Engineer: The target is a bacterial glutaredoxin, with this sequence: MQDEVRSRIDELIKNNRVMVFMKGNKVFPSCGFSAQVVQILKHHGAEFETFNVLSDPDVRAGIKEYSDWPTIPQVYVDGEFVGGCDIVTDMHNSGELQKVLVVES

The starting design is an 82-residue minibinder: SNHRWPDTPEARELARQVDALQARITPLEEAMMKVIRGLRKKGLDKKVIKSLVDALNELDGKMDALSEPKEAILRILEEMSQ

How does it sit on the target?

Analyst: Every structure and binding effect here is computed, with nothing measured. The binder lays two helices against the target. On the first, E29, M32 and M33 gather around target F33, I36 and L39 reach target W69, and R40 forms salt bridges with target D86 and D90. On the second, V53 and L56 cover target P70, D60 and D64 pair with a basic patch that includes target K23 and R60, and L74 and E78 rest against target F28. This is our working design, and every change is made in the binder.

Engineer: E29 touches target F33 and hydrogen-bonds to the backbone of target G32. What does E29D do?

Analyst: Computed binding goes down. Aspartate keeps the same partners despite being a carbon shorter. Elsewhere, binder R4 meets target F28 and binder S67 bonds to the backbone of target S30, while binder L39 leaves target P70. The binder may shift to accommodate the shorter reach, but the contacts don't clearly explain the loss.

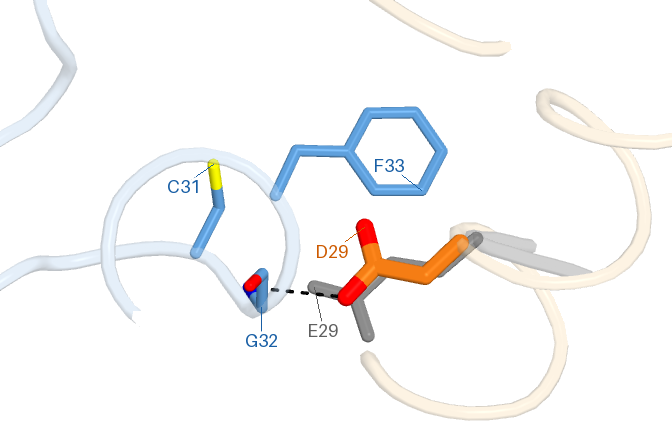
E29D beside target C31, G32 and F33, with the old side chain gray, the new one orange and target residues blue. Throughout, dashed lines are the polar contacts of just the one model drawn; the discussion ignores those that don't recur across predictions.

Engineer: I36, on the first helix, lies against target W69, T71 and D86. How does I36D fare?

Analyst: The modelled interface deteriorates badly, and the mutant cannot be placed reliably on the target. Aspartate would put a negative charge into a partly nonpolar site beside target D86, so repulsion and the cost of shedding water are likely causes.

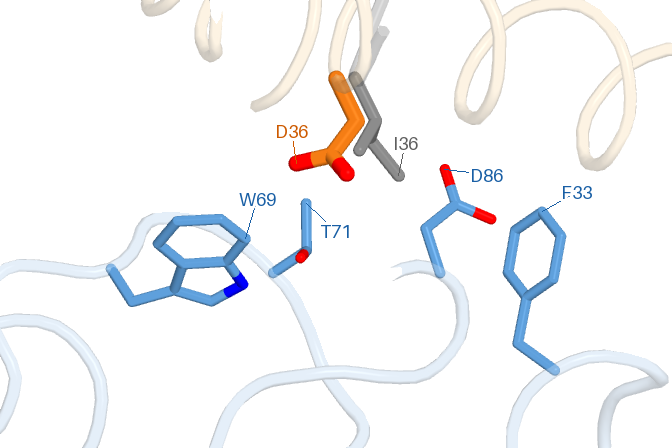
I36D with target F33, W69, T71 and D86.

Engineer: Take M32L and E78V together. M32 contacts target F33, and E78 contacts target F28.

Analyst: The pair is predicted to be very harmful. There is no trustworthy arrangement from which to read new contacts, and this mutant cannot tell us which change is responsible.

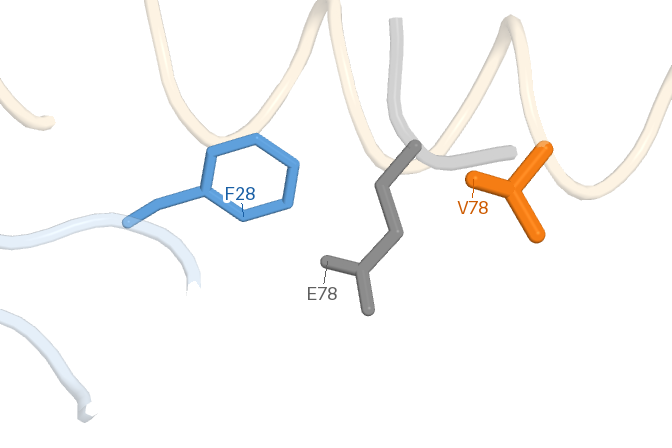
E78V near target F28, with the mutant overlaid on the earlier design's pose.

Engineer: On the second helix, L56 covers target P70 and T71, while D64 pairs with target K23 and R60. What about L56K with D64S?

Analyst: Computed binding drops sharply, leaving the binder's position uncertain. Lysine brings charge to a nonpolar contact, and serine removes an acid facing the basic patch. Either could plausibly do the damage.

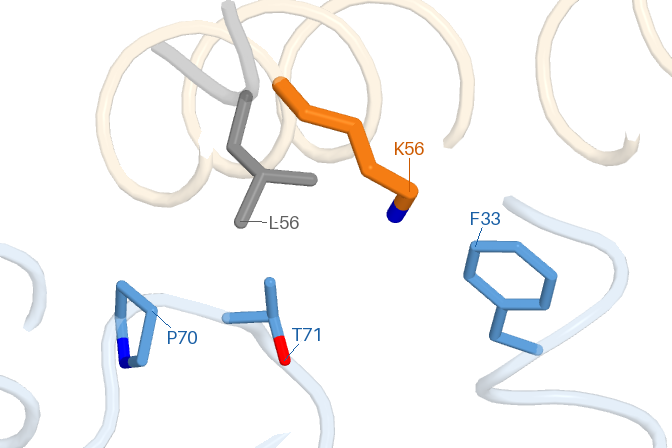
L56K overlaid on the earlier design's pose, with target F33, P70 and T71.

Engineer: And D64F alone, at that same site facing target K23 and R60?

Analyst: The modelled interface is far worse. The ring lies against target L54 and R60, but this position's salt bridges are gone. Binder M32 also picks up target T71, and binder L39 loses target P70. Nonpolar contact seems a poor substitute for charge pairing here.

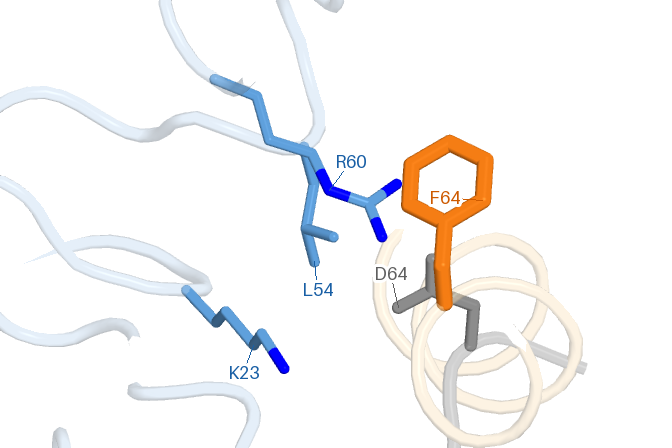
D64F with target K23, L54 and R60.

Engineer: M32 leans on target F33. What happens with M32V?

Analyst: Computed binding falls a long way, and no dependable docking emerges. Valine is short, branches near the backbone and is less suited to a helix. Methionine's long, flexible chain may be needed to reach the ring, which would also fit the mutant containing M32L.

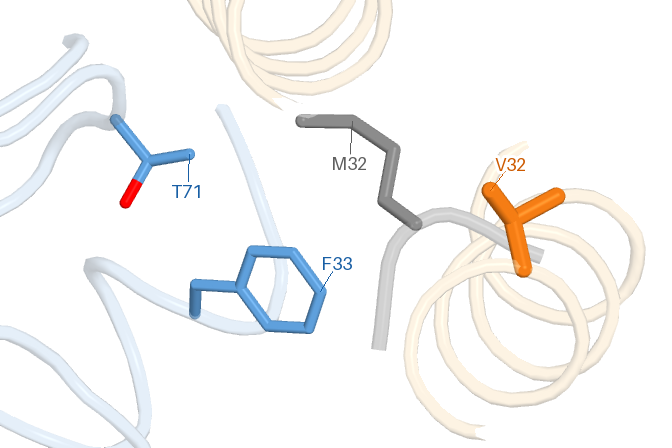
M32V overlaid on the earlier design's pose, with target F33 and T71.

Engineer: M63, on the second helix, only grazes target K23 and C31. How does M63S come out?

Analyst: It is predicted to be severely harmful, with no clear placement for the binder. Such light contacts don't explain so large an effect. Methionine may fill space between the helices and the target that a small polar serine leaves empty.

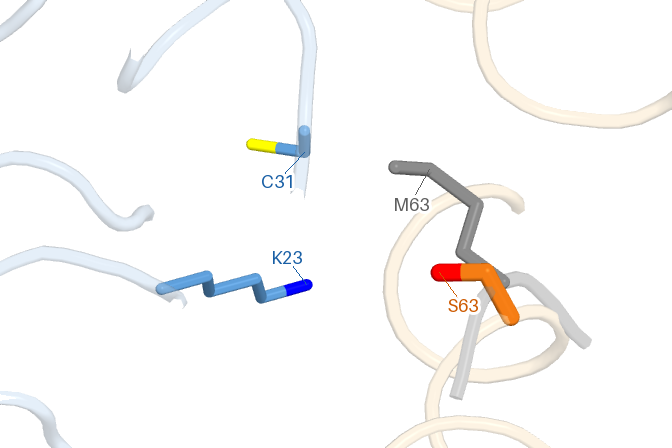
M63S with target K23 and C31.

Engineer: Suppose I36Y comes with L56A. I36 touches target W69, T71 and D86, and L56 touches target P70 and T71.

Analyst: The modelled interface deteriorates greatly. Tyrosine meets target F33, T71 and D86 and hydrogen-bonds to the backbone of target I72, but misses target W69. Alanine just brushes target T71. Crowding at one site or a gap at the other could outweigh the added bond.

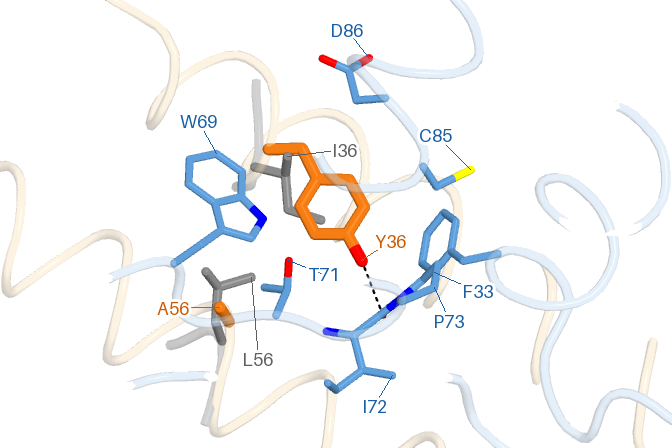
I36Y and L56A with target F33, W69, T71, I72 and D86.

Engineer: R40 forms salt bridges from the first helix to target D86 and D90. What does R40V give?

Analyst: Lower computed binding. Valine settles against target W69 and I87, and binder R37 takes up a salt bridge with target D90. These gains apparently fall short of replacing a long side chain with a polar tip for target D86.

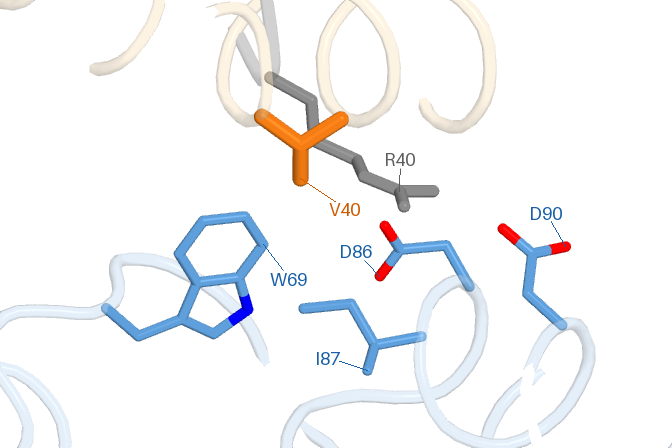
R40V with target W69, D86, I87 and D90.

Engineer: L74 rests on target F28, toward the end of the second helix. What about L74V?

Analyst: That is predicted to be harmless, though it brings no gain, so the working design keeps leucine. Valine makes no lasting contact with the target, suggesting that leucine's touch on this ring contributes little.

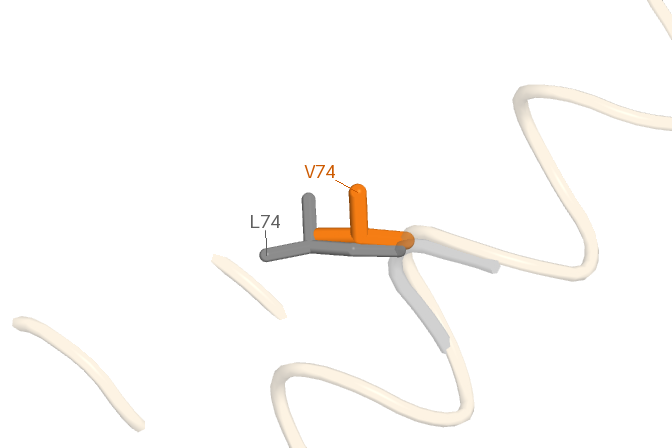
L74V with the old binder overlaid on the new pose and no target residue close enough to draw.

Engineer: How does L56T do on its own, where leucine covers target P70 and T71?

Analyst: Computed binding goes down steeply, and the binder has no convincing position. Threonine is shorter and more polar, so it probably covers the proline ring poorly. A need for nonpolar bulk also fits the paired mutants carrying lysine or alanine here.

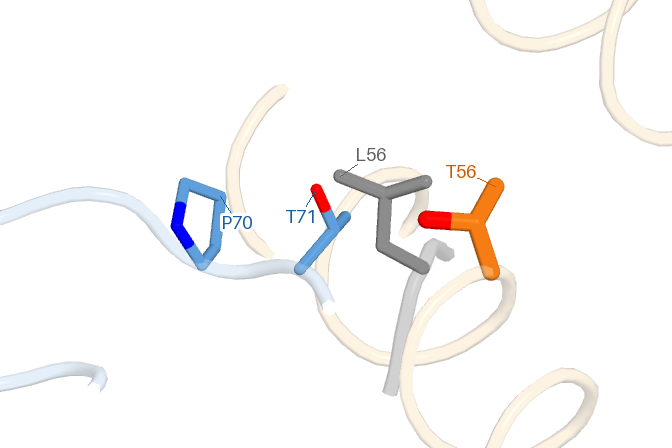
L56T overlaid on the earlier design's pose, with target P70 and T71.

Engineer: I49, early in the second helix, has no consistent contact with the target. What does I49R do?

Analyst: The modelled interface improves, and I49R enters the working design. Arginine hydrogen-bonds to the backbone of target D68, although binder L56 loses target P70 and binder D60 loses its salt bridge to target K64. The benefit probably comes from a long, positive side chain reaching an acidic loop residue that isoleucine cannot engage.

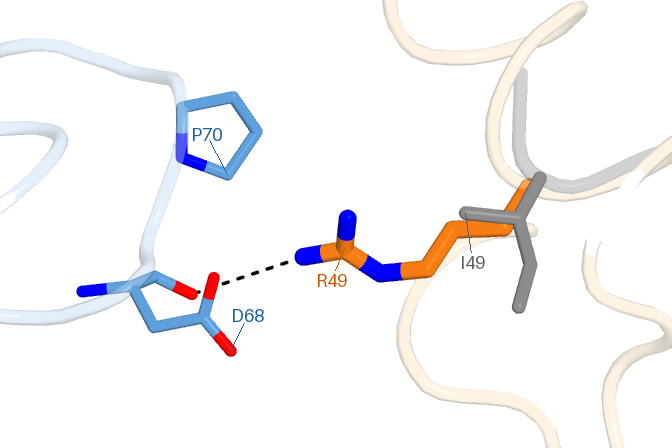
I49R with target D68 and P70.

Engineer: With R49 in place, E29 still touches target F33 and bonds to the backbone of target G32. How about E29I?

Analyst: This change is predicted to be harmful, so glutamate stays. Isoleucine keeps the ring contact but cannot make the hydrogen bond. Binder L56 regains target P70, while binder M33 loses target D86. Taken with E29D, this suggests that both length and a polar end matter.

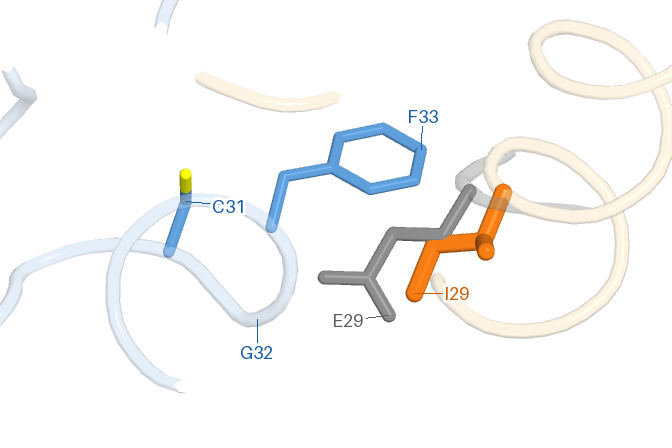
E29I with target C31, G32 and F33.

Engineer: E71 on the second helix bonds to target N52 in the starting design, but now lies against target S30. What comes of E71N?

Analyst: Computed binding goes up, and the working design now carries I49R and E71N. Asparagine hydrogen-bonds to the backbone of target S30, and binder L56 returns to target P70. A short, neutral amide can both donate and accept hydrogen bonds, which may suit this loop better than a carboxylate.

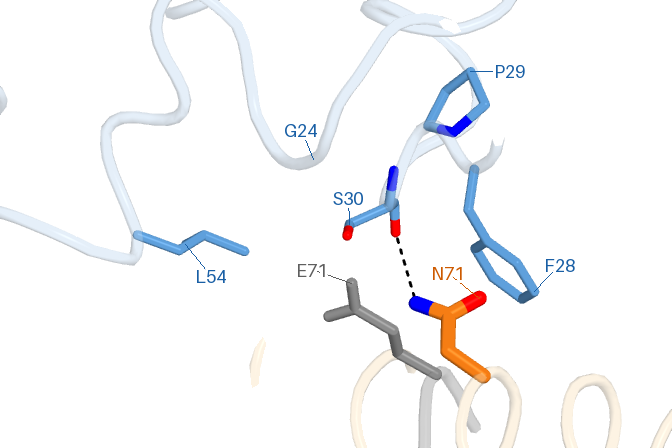
E71N with target G24, F28, P29, S30 and L54.

Engineer: In this design, I36 contacts target T71 and D86. What does I36Y do with L56 intact?

Analyst: It is predicted to be strongly harmful, and isoleucine stays. Tyrosine keeps those partners and adds target F33, so the contacts alone don't account for it. The ring may be too bulky for a good fit. Together with I36D, this points to a site suited to a medium-sized nonpolar residue.

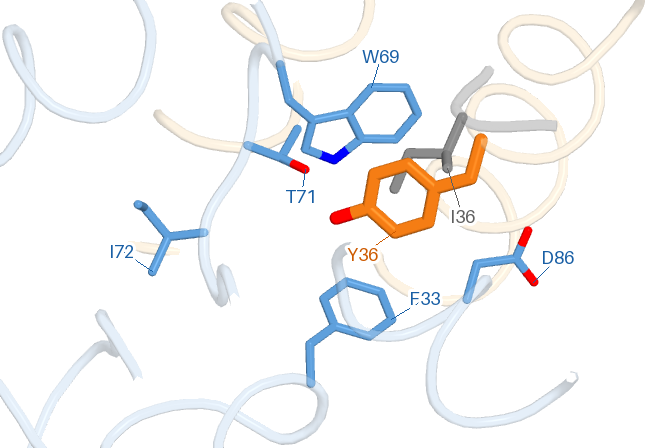
I36Y with target F33, W69, T71, I72 and D86.

Engineer: Consider R40Y with S67N. R40 pairs with target D86 and D90 and touches target I87, while S67 on the second helix only skims target S30.

Analyst: Together they are predicted to be helpful, and both join the working design. Tyrosine lies against target W69, D86 and I87 and hydrogen-bonds to that aspartate. Asparagine meets target C31, while binder I36 loses target D86. Tyrosine may combine the nonpolar contact seen with valine and a polar link like arginine's, but neither change is isolated, so the credit belongs to the pair.

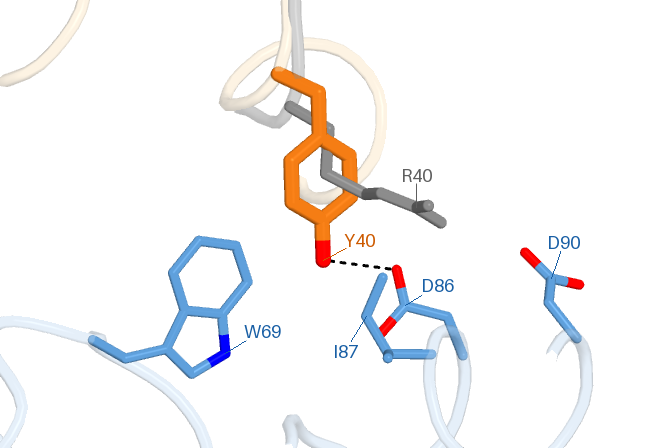
R40Y with target W69, D86, I87 and D90.

Engineer: E13, on the first helix, makes no persistent contact with the target. What about E13F?

Analyst: Computed binding is essentially unchanged, and the working design keeps glutamate. Phenylalanine finds no partner either, presumably because this position lies away from the interface.

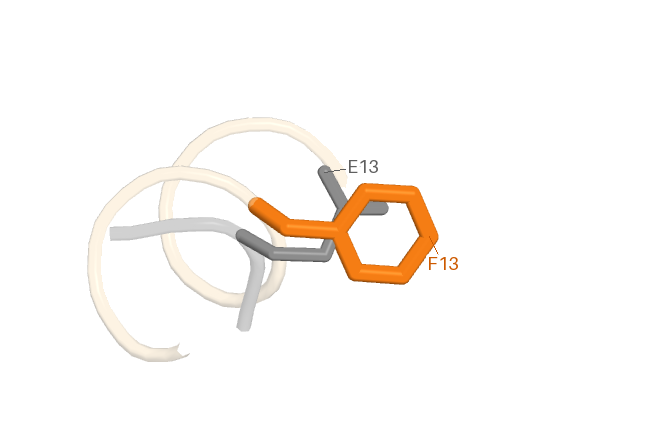
E13F, with no target residue near enough to draw.

Engineer: Which design comes out best overall?

Analyst: The one carrying R40Y, I49R, S67N and E71N. Its predicted binding is far better than the starting design's, and its interface is modelled with confidence. Its sequence is: SNHRWPDTPEARELARQVDALQARITPLEEAMMKVIRGLYKKGLDKKVRKSLVDALNELDGKMDALNEPKNAILRILEEMSQ

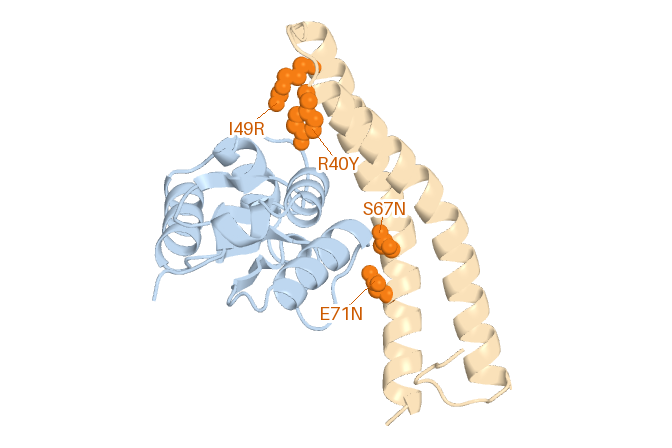
The whole final complex, with the target pale blue, the binder pale orange and side chains that differ from the start as orange spheres.

Engineer: So what does this target want from a binder?

Analyst: The predictions favor a closely fitted nonpolar center. That means flexible methionines at binder positions 32 and 63, both against target F33 in the final complex, isoleucine at 36 against target W69 and T71, and leucine at 56 over target P70 and T71.

Around that center, they favor polar groups of the right charge and reach. Binder D60 and D64 pair with target K23 and R60, although only position 64 is varied. Binder R49 reaches target D68, with a salt bridge as well as the backbone bond in the final complex, and binder N71 bonds to the backbone of target S30. Binder Y40 and N67 are favored as a pair. Glutamate is preferred at binder position 29, though its bond to target G32 is absent from the final complex. Binder positions 13 and 74 appear more forgiving.

In the binder, the predictions argue against shrinking 32, 56 or 63, placing an acid or a large ring at 36, using a short nonpolar residue at 40, and trading the acid at 64 for nonpolar bulk.